The target is the ribonuclease P protein component from Pseudomonadota: MQRLKTHSQFQAVLAGQRIASTAHFVLHLRGLTDIGLRPASQHAQAPGLDAAPSASPRESVMGAMVPKRWAKRAVTRNMIKRQIYSVGAMAASALPCAAYVVRLRSGFDRAHFVSATSVVLKRQVRQELVALFAHAQSHQTDRTPAVASRA

The starting design is a helical minibinder of 79 residues: LRRELRRLLRAQRPILTPAERREAREVAALARRASDDRVELVIAILRVYAEDGRGRSPEVARRLFRFAMRGALRVLRAQ

The site lies on target helices spanning Met90 to Ala94 and Arg126 to Asp142, and mixes nonpolar, polar and charged side chains. All structures and changes in binding described here are computed predictions, and none is confirmed by measurement. Each variant is built on and compared with the working design, the best so far. At first this is the starting design, which cannot be placed reliably on the target.

## Positions 44 and 49

Alanine 44 to threonine and tyrosine 49 to phenylalanine alter the binder's third helix, where neither residue has an identifiable partner. In this variant, interaction with the target is predicted to be disfavoured. The binder still has no dependable placement, so contacts offer no explanation, and neither edit can be blamed alone. Both are dropped.

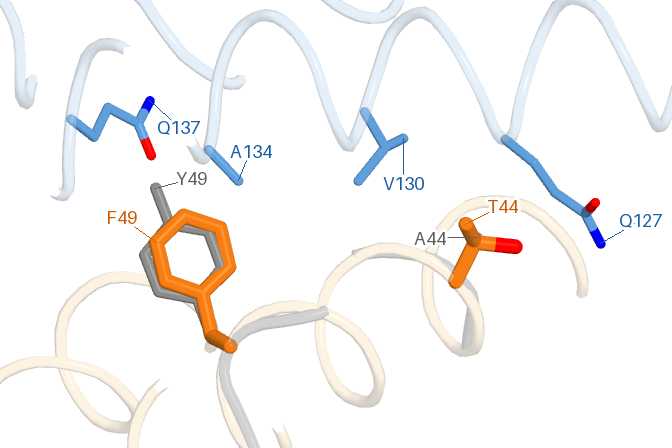
Alanine 44 to threonine and tyrosine 49 to phenylalanine (old side chains gray, new orange), with the old binder laid onto the new pose beside target Gln127, Val130, Ala134 and Gln137 (blue). Dashes in these pictures mark polar contacts in a single prediction; some don't hold up in repeat predictions, and the text doesn't count them.

## Position 41

Leucine 41 to glutamate puts a charge in place of a nonpolar third-helix residue with no assignable contacts. Predicted target binding is diminished, and Leu41 stays. Losing a hydrophobic surface may be the cost, but the placement is too uncertain to tell.

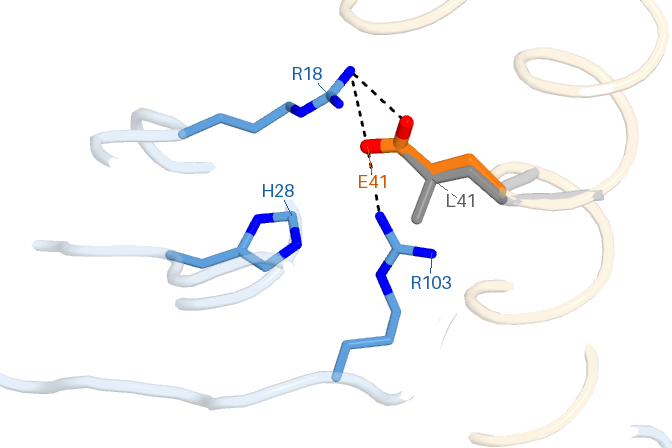
Leucine 41 to glutamate, with the old binder laid onto the new pose beside target Arg18, His28 and Arg103.

## Position 67

Phenylalanine 67 to histidine changes a fourth-helix ring whose partners are likewise undefined. The predicted affinity exceeds that of the working design, and the edit is kept. The binder now has a credible pose, with His67 brushing target Gln137, Gln140 and Thr141. A ring able to form hydrogen bonds plausibly suits this polar patch better than a hydrocarbon ring.

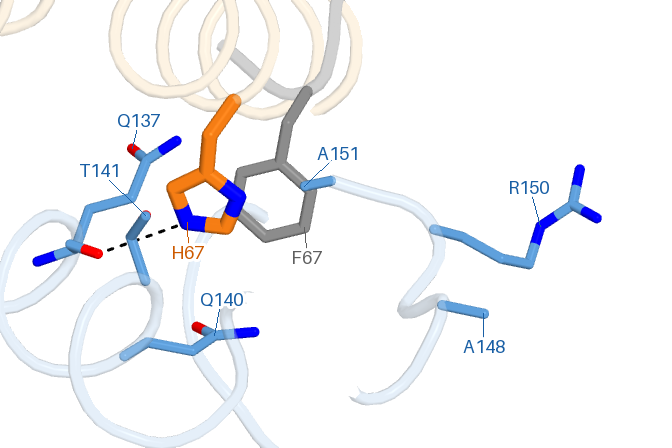
Phenylalanine 67 to histidine, with target residues including Gln137, Gln140 and Thr141.

## Position 68

Alanine 68 to glycine removes a fourth-helix methyl group that grazes target Gln137. With this edit, the complex is expected to be about as stable as before. Gly68 has no lasting contact, while binder Glu40 gains a salt bridge to target Arg126 and binder Tyr49 a hydrogen bond to Gln137. These bring no clear advantage, and the working design stands.

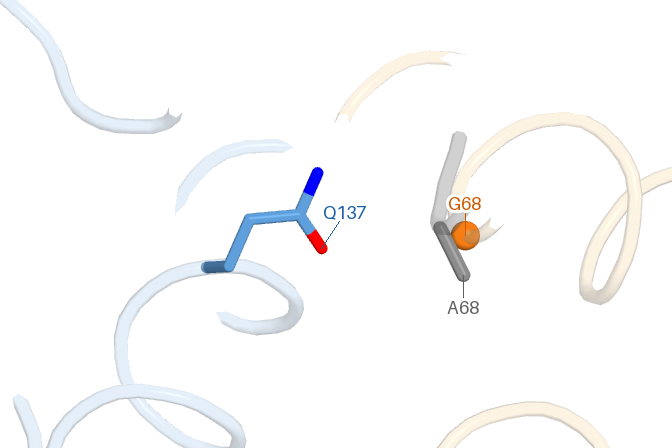
Alanine 68 to glycine, with target Gln137.

## Positions 52 and 68

Aspartate 52 to arginine accompanies alanine 68 to glycine. Asp52, on the third helix, hydrogen-bonds to target Ser138, and Ala68 lightly touches target Gln137. Predicted recognition of the target is greatly improved, and both edits are carried forward.

Arg52 keeps the Ser138 bond and adds a salt bridge to target Asp142. Gly68 makes no steady contact, while binder Tyr49 now bonds to Gln137 and rests against target Thr141. Since the glycine alone changes little, the gain probably comes from offering Asp142 a positive partner in place of a like charge.

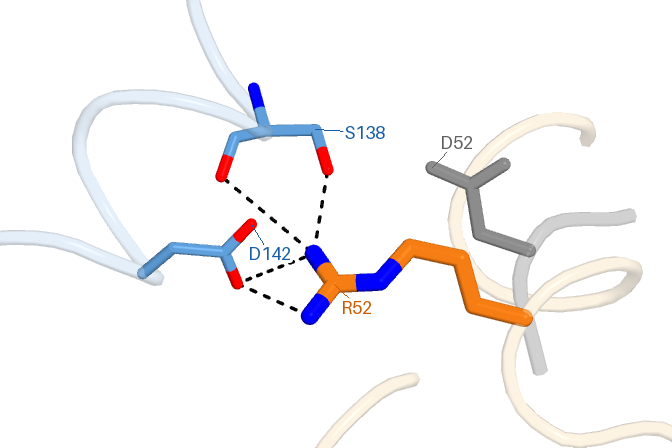
Aspartate 52 to arginine, with target Ser138 and Asp142.

## Positions 37 and 40

Aspartate 37 to proline and glutamate 40 to lysine replace third-helix acids that both pair with target Arg126. Asp37 also lies against target Met90, and Glu40 against Val130. Interaction is predicted to be disfavoured, and the pair is dropped.

Pro37 retains the Met90 contact, but both salt bridges vanish, Lys40 hardly reaches Val130, and binder Tyr49 loses its packing with target Thr141. Removing both acids while adding a positive charge near Arg126 is a likely cause, although this variant cannot separate the edits.

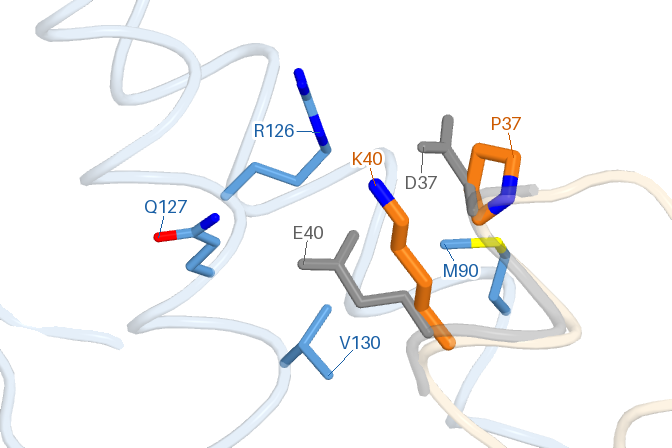
Aspartate 37 to proline and glutamate 40 to lysine, with target Met90, Arg126, Gln127 and Val130.

## Position 70

Arginine 70 to isoleucine alters a fourth-helix residue with no persistent target contact. Predicted binding is essentially preserved. Ile70 also stays clear of the target, which may explain the tolerance. Arg70 is retained.

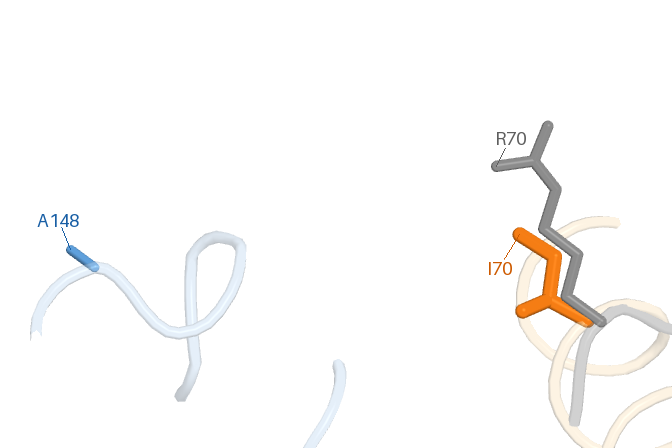
Arginine 70 to isoleucine, with target Ala148.

## Position 66

Arginine 66 to alanine shortens another fourth-helix side chain that lacks a regular partner on the target. The computed affinity trails that of the working design, so Arg66 stays. Ala66 has no partner either, and the interface contacts do not explain the loss.

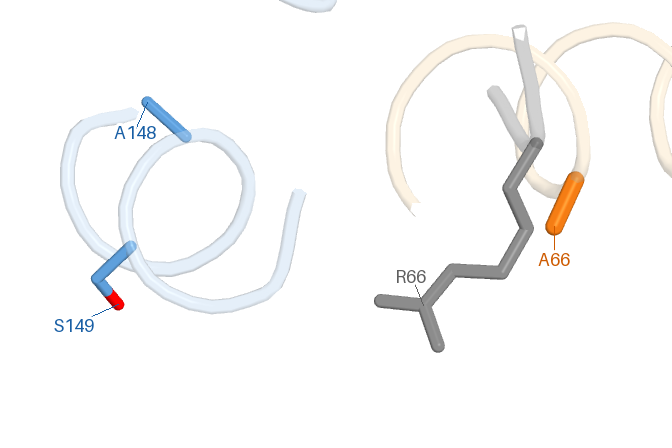
Arginine 66 to alanine, with target Ala148 and Ser149.

## Position 45

Isoleucine 45 to tyrosine changes a third-helix residue seated against target Ala134. If the binder acquires this edit, the complex is expected to be far less stable. The pose shifts, and Tyr45 meets target Met90, Ala91 and Val130 instead. The ring is probably too bulky for the original fit, and Ile45 remains.

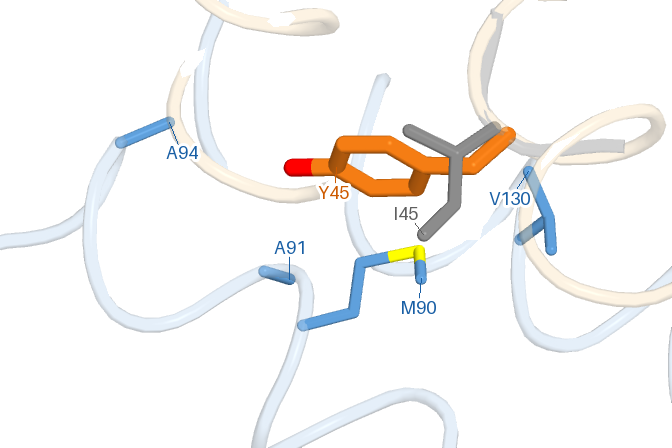
Isoleucine 45 to tyrosine, with the old binder laid onto the new pose beside target Met90, Ala91, Ala94 and Val130.

## Position 52

Arginine 52 to glycine removes the side chain that engages target Ser138 and Asp142. Modelled recognition is poorer than in the working design, which keeps Arg52. Glycine holds neither partner, supporting the inference that these polar contacts matter; it may also loosen the helix.

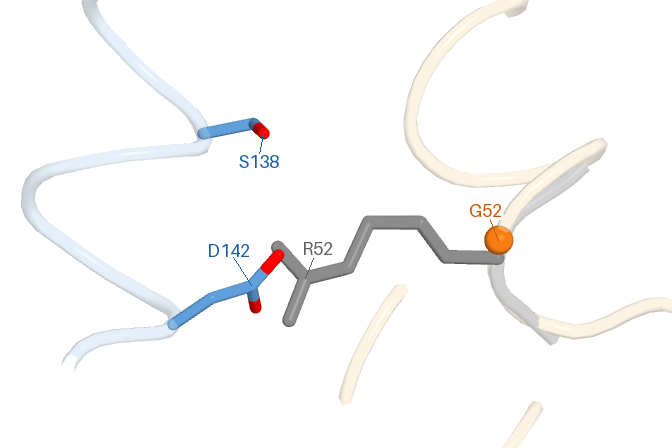
Arginine 52 to glycine, with target Ser138 and Asp142.

## Position 75

Valine 75 to lysine changes a fourth-helix residue in glancing contact with target Met90, Ser93 and Ala94. Interaction is predicted to be strongly disfavoured, and Val75 stays. The variant can no longer be placed with confidence. A long, charged side chain presumably fits poorly beside this largely nonpolar patch.

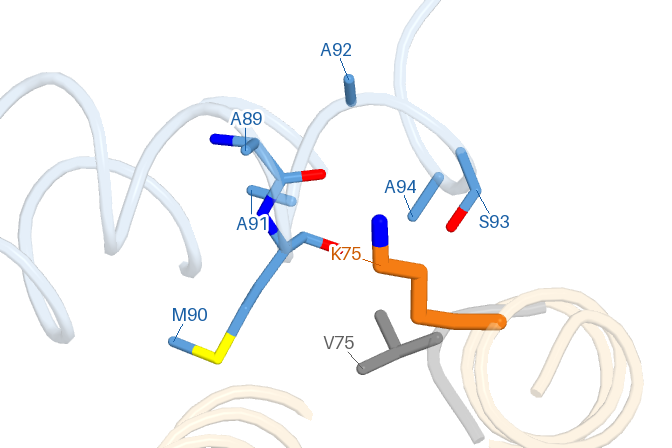
Valine 75 to lysine, with the variant laid onto the earlier design's pose beside target Ala89 through Ala94.

## Position 49

Tyrosine 49 to asparagine replaces a residue that hydrogen-bonds to target Gln137 and Thr141 and lies against both, as well as Ser138. Predicted target binding is enhanced, and the edit joins the working design.

Asn49 bonds to Gln137 and Ser138 and nestles against the latter. Binder Ile45 now reaches Gln137, and binder His67 gains hydrogen bonds with it that involve each residue's backbone. The compact amide seems to keep polar pairing while letting its neighbours settle closer.

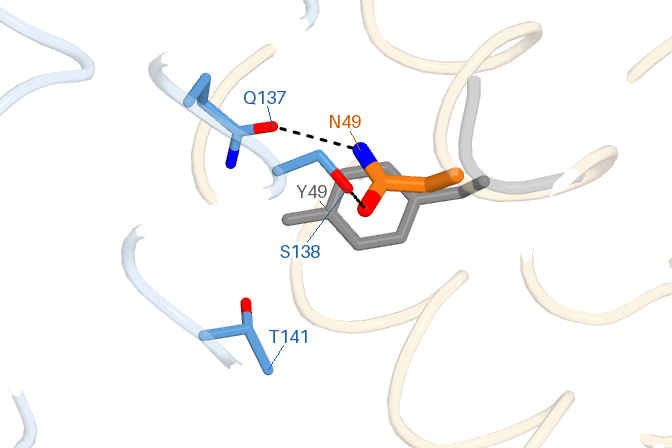
Tyrosine 49 to asparagine, with target Gln137, Ser138 and Thr141.

## Serine at position 37

Aspartate 37 to serine changes the acid that touches target Met90 and pairs with Arg126. The predicted affinity roughly equals that of the working design, which is unchanged. Ser37 keeps the Met90 contact and hydrogen-bonds to Arg126, suggesting that a charge is unnecessary here.

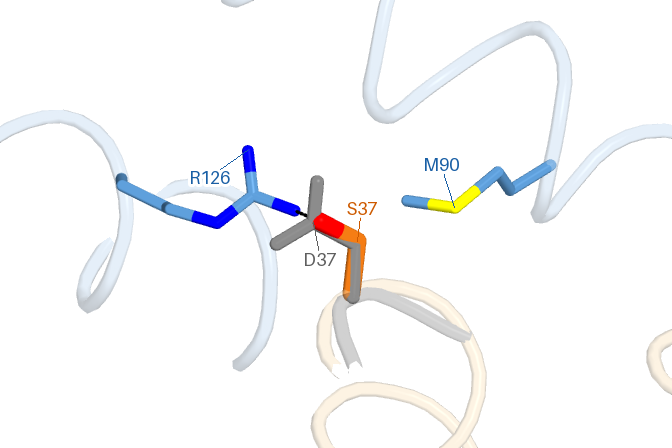
Aspartate 37 to serine, with target Met90 and Arg126.

## Proline at position 37

Aspartate 37 to proline, now alone, replaces the same partner of target Met90 and Arg126. The complex is expected to be about as stable as before, and Asp37 stays. Pro37 touches Met90 without bonding to Arg126, and binder Arg74 comes near the like charge of target Arg143. This salt bridge thus appears dispensable. The earlier paired loss may reflect Lys40 or the removal of both acids, though the working design has since changed.

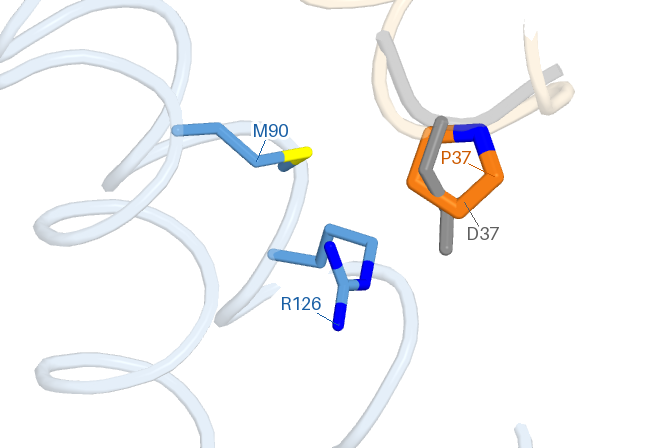
Aspartate 37 to proline, with target Met90 and Arg126.

## Position 40

Glutamate 40 to glutamine neutralises a residue that by now only skims target Val130. Predicted recognition is about equal to that of the working design. Gln40 makes the same slight contact, so a neutral residue of similar shape apparently suffices. Glu40 is retained.

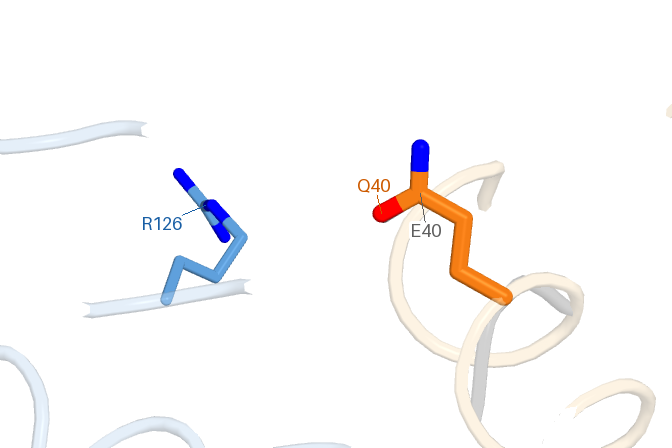
Glutamate 40 to glutamine, with target Arg126.

## Position 38

Arginine 38 to tyrosine alters a third-helix residue leaning on target Met90. Interaction is predicted to be largely unaffected, and Arg38 stays. Tyr38 also meets Met90, its ring perhaps standing in for arginine's aliphatic stem. Binder Asn49 and Arg52 lose hydrogen bonds to target Ser138, while Arg52 gains packing there.

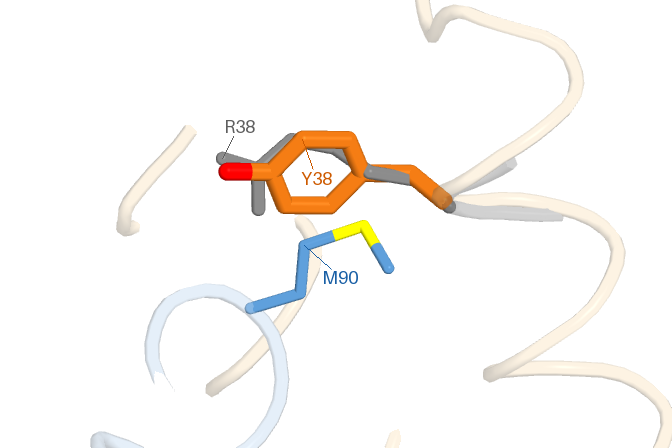
Arginine 38 to tyrosine, with target Met90.

## Position 71

Glycine 71 to serine adds a side chain where the fourth helix just touches target Ala94 and Gln137. Computed binding is roughly preserved, and the edit is not kept. Ser71 presses against Gln137 and hydrogen-bonds to it. However, binder His67 loses a backbone bond to Gln137, and Asn49 and Arg52 lose bonds to target Ser138, so gains and losses may cancel.

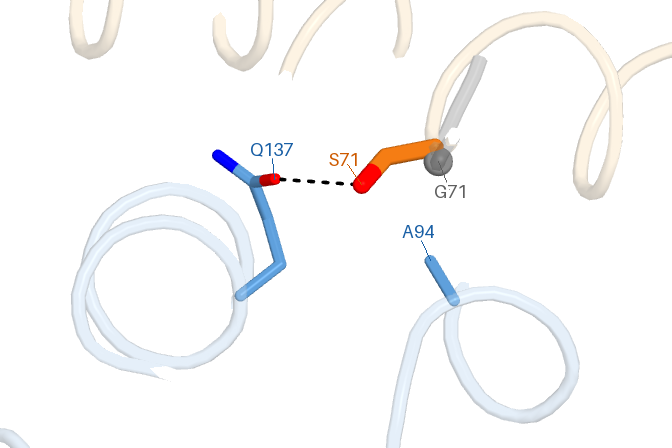
Glycine 71 to serine, with target Ala94 and Gln137.

## Position 48

Valine 48 to alanine trims a third-helix residue that covers target Ala134 and His135. The expected affinity about matches that of the working design, which keeps Val48. Ala48 retains only Ala134, suggesting that the His135 contact adds little. Binder Asn49 and Arg52 again lose hydrogen bonds to target Ser138 as Arg52 settles against it.

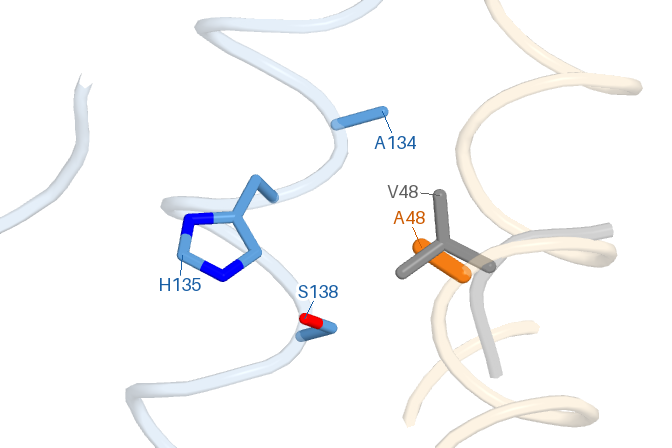
Valine 48 to alanine, with target Ala134, His135 and Ser138.

## The resulting interface

The best design overall combines tyrosine 49 to asparagine, aspartate 52 to arginine, phenylalanine 67 to histidine and alanine 68 to glycine: LRRELRRLLRAQRPILTPAERREAREVAALARRASDDRVELVIAILRVNAERGRGRSPEVARRLFRHGMRGALRVLRAQ

It is predicted to bind far better than the starting design, through a confidently modelled interface.

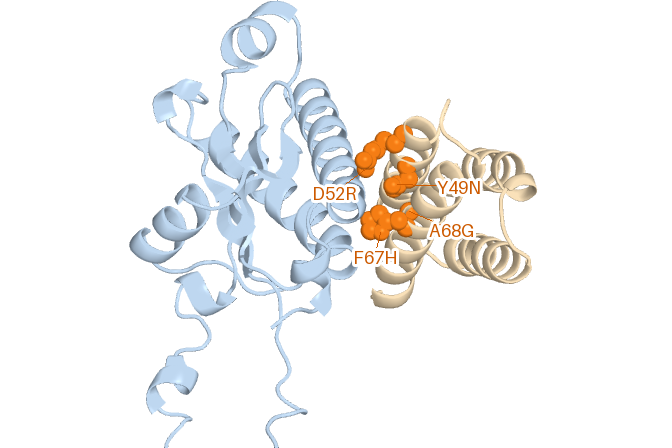
The whole final complex, with the target pale blue, the binder pale orange and side chains that differ from the start as orange spheres.

The predictions favour a binder that meets the target's polar patch with a compact amide at position 49 for Gln137 and Ser138, histidine at 67 for Gln137 and Thr141, and arginine at 52 for Ser138 and Asp142. Nonpolar packing lies alongside, with binder Leu41 on target Met90 and Ala91, and binder Ile45 on target Ala134. Binder Arg74 rests on target Ser93 and Ala94, though no variant tests it.

Binder positions 37, 38, 48, 70 and 71 tolerate the single edits tried, and position 40 accepts glutamine. The predictions argue against a bulky ring at 45 or lysine at 75 above all, and also against glutamate at 41, truncating Arg52 or Arg66, and pairing proline at 37 with lysine at 40 near target Arg126.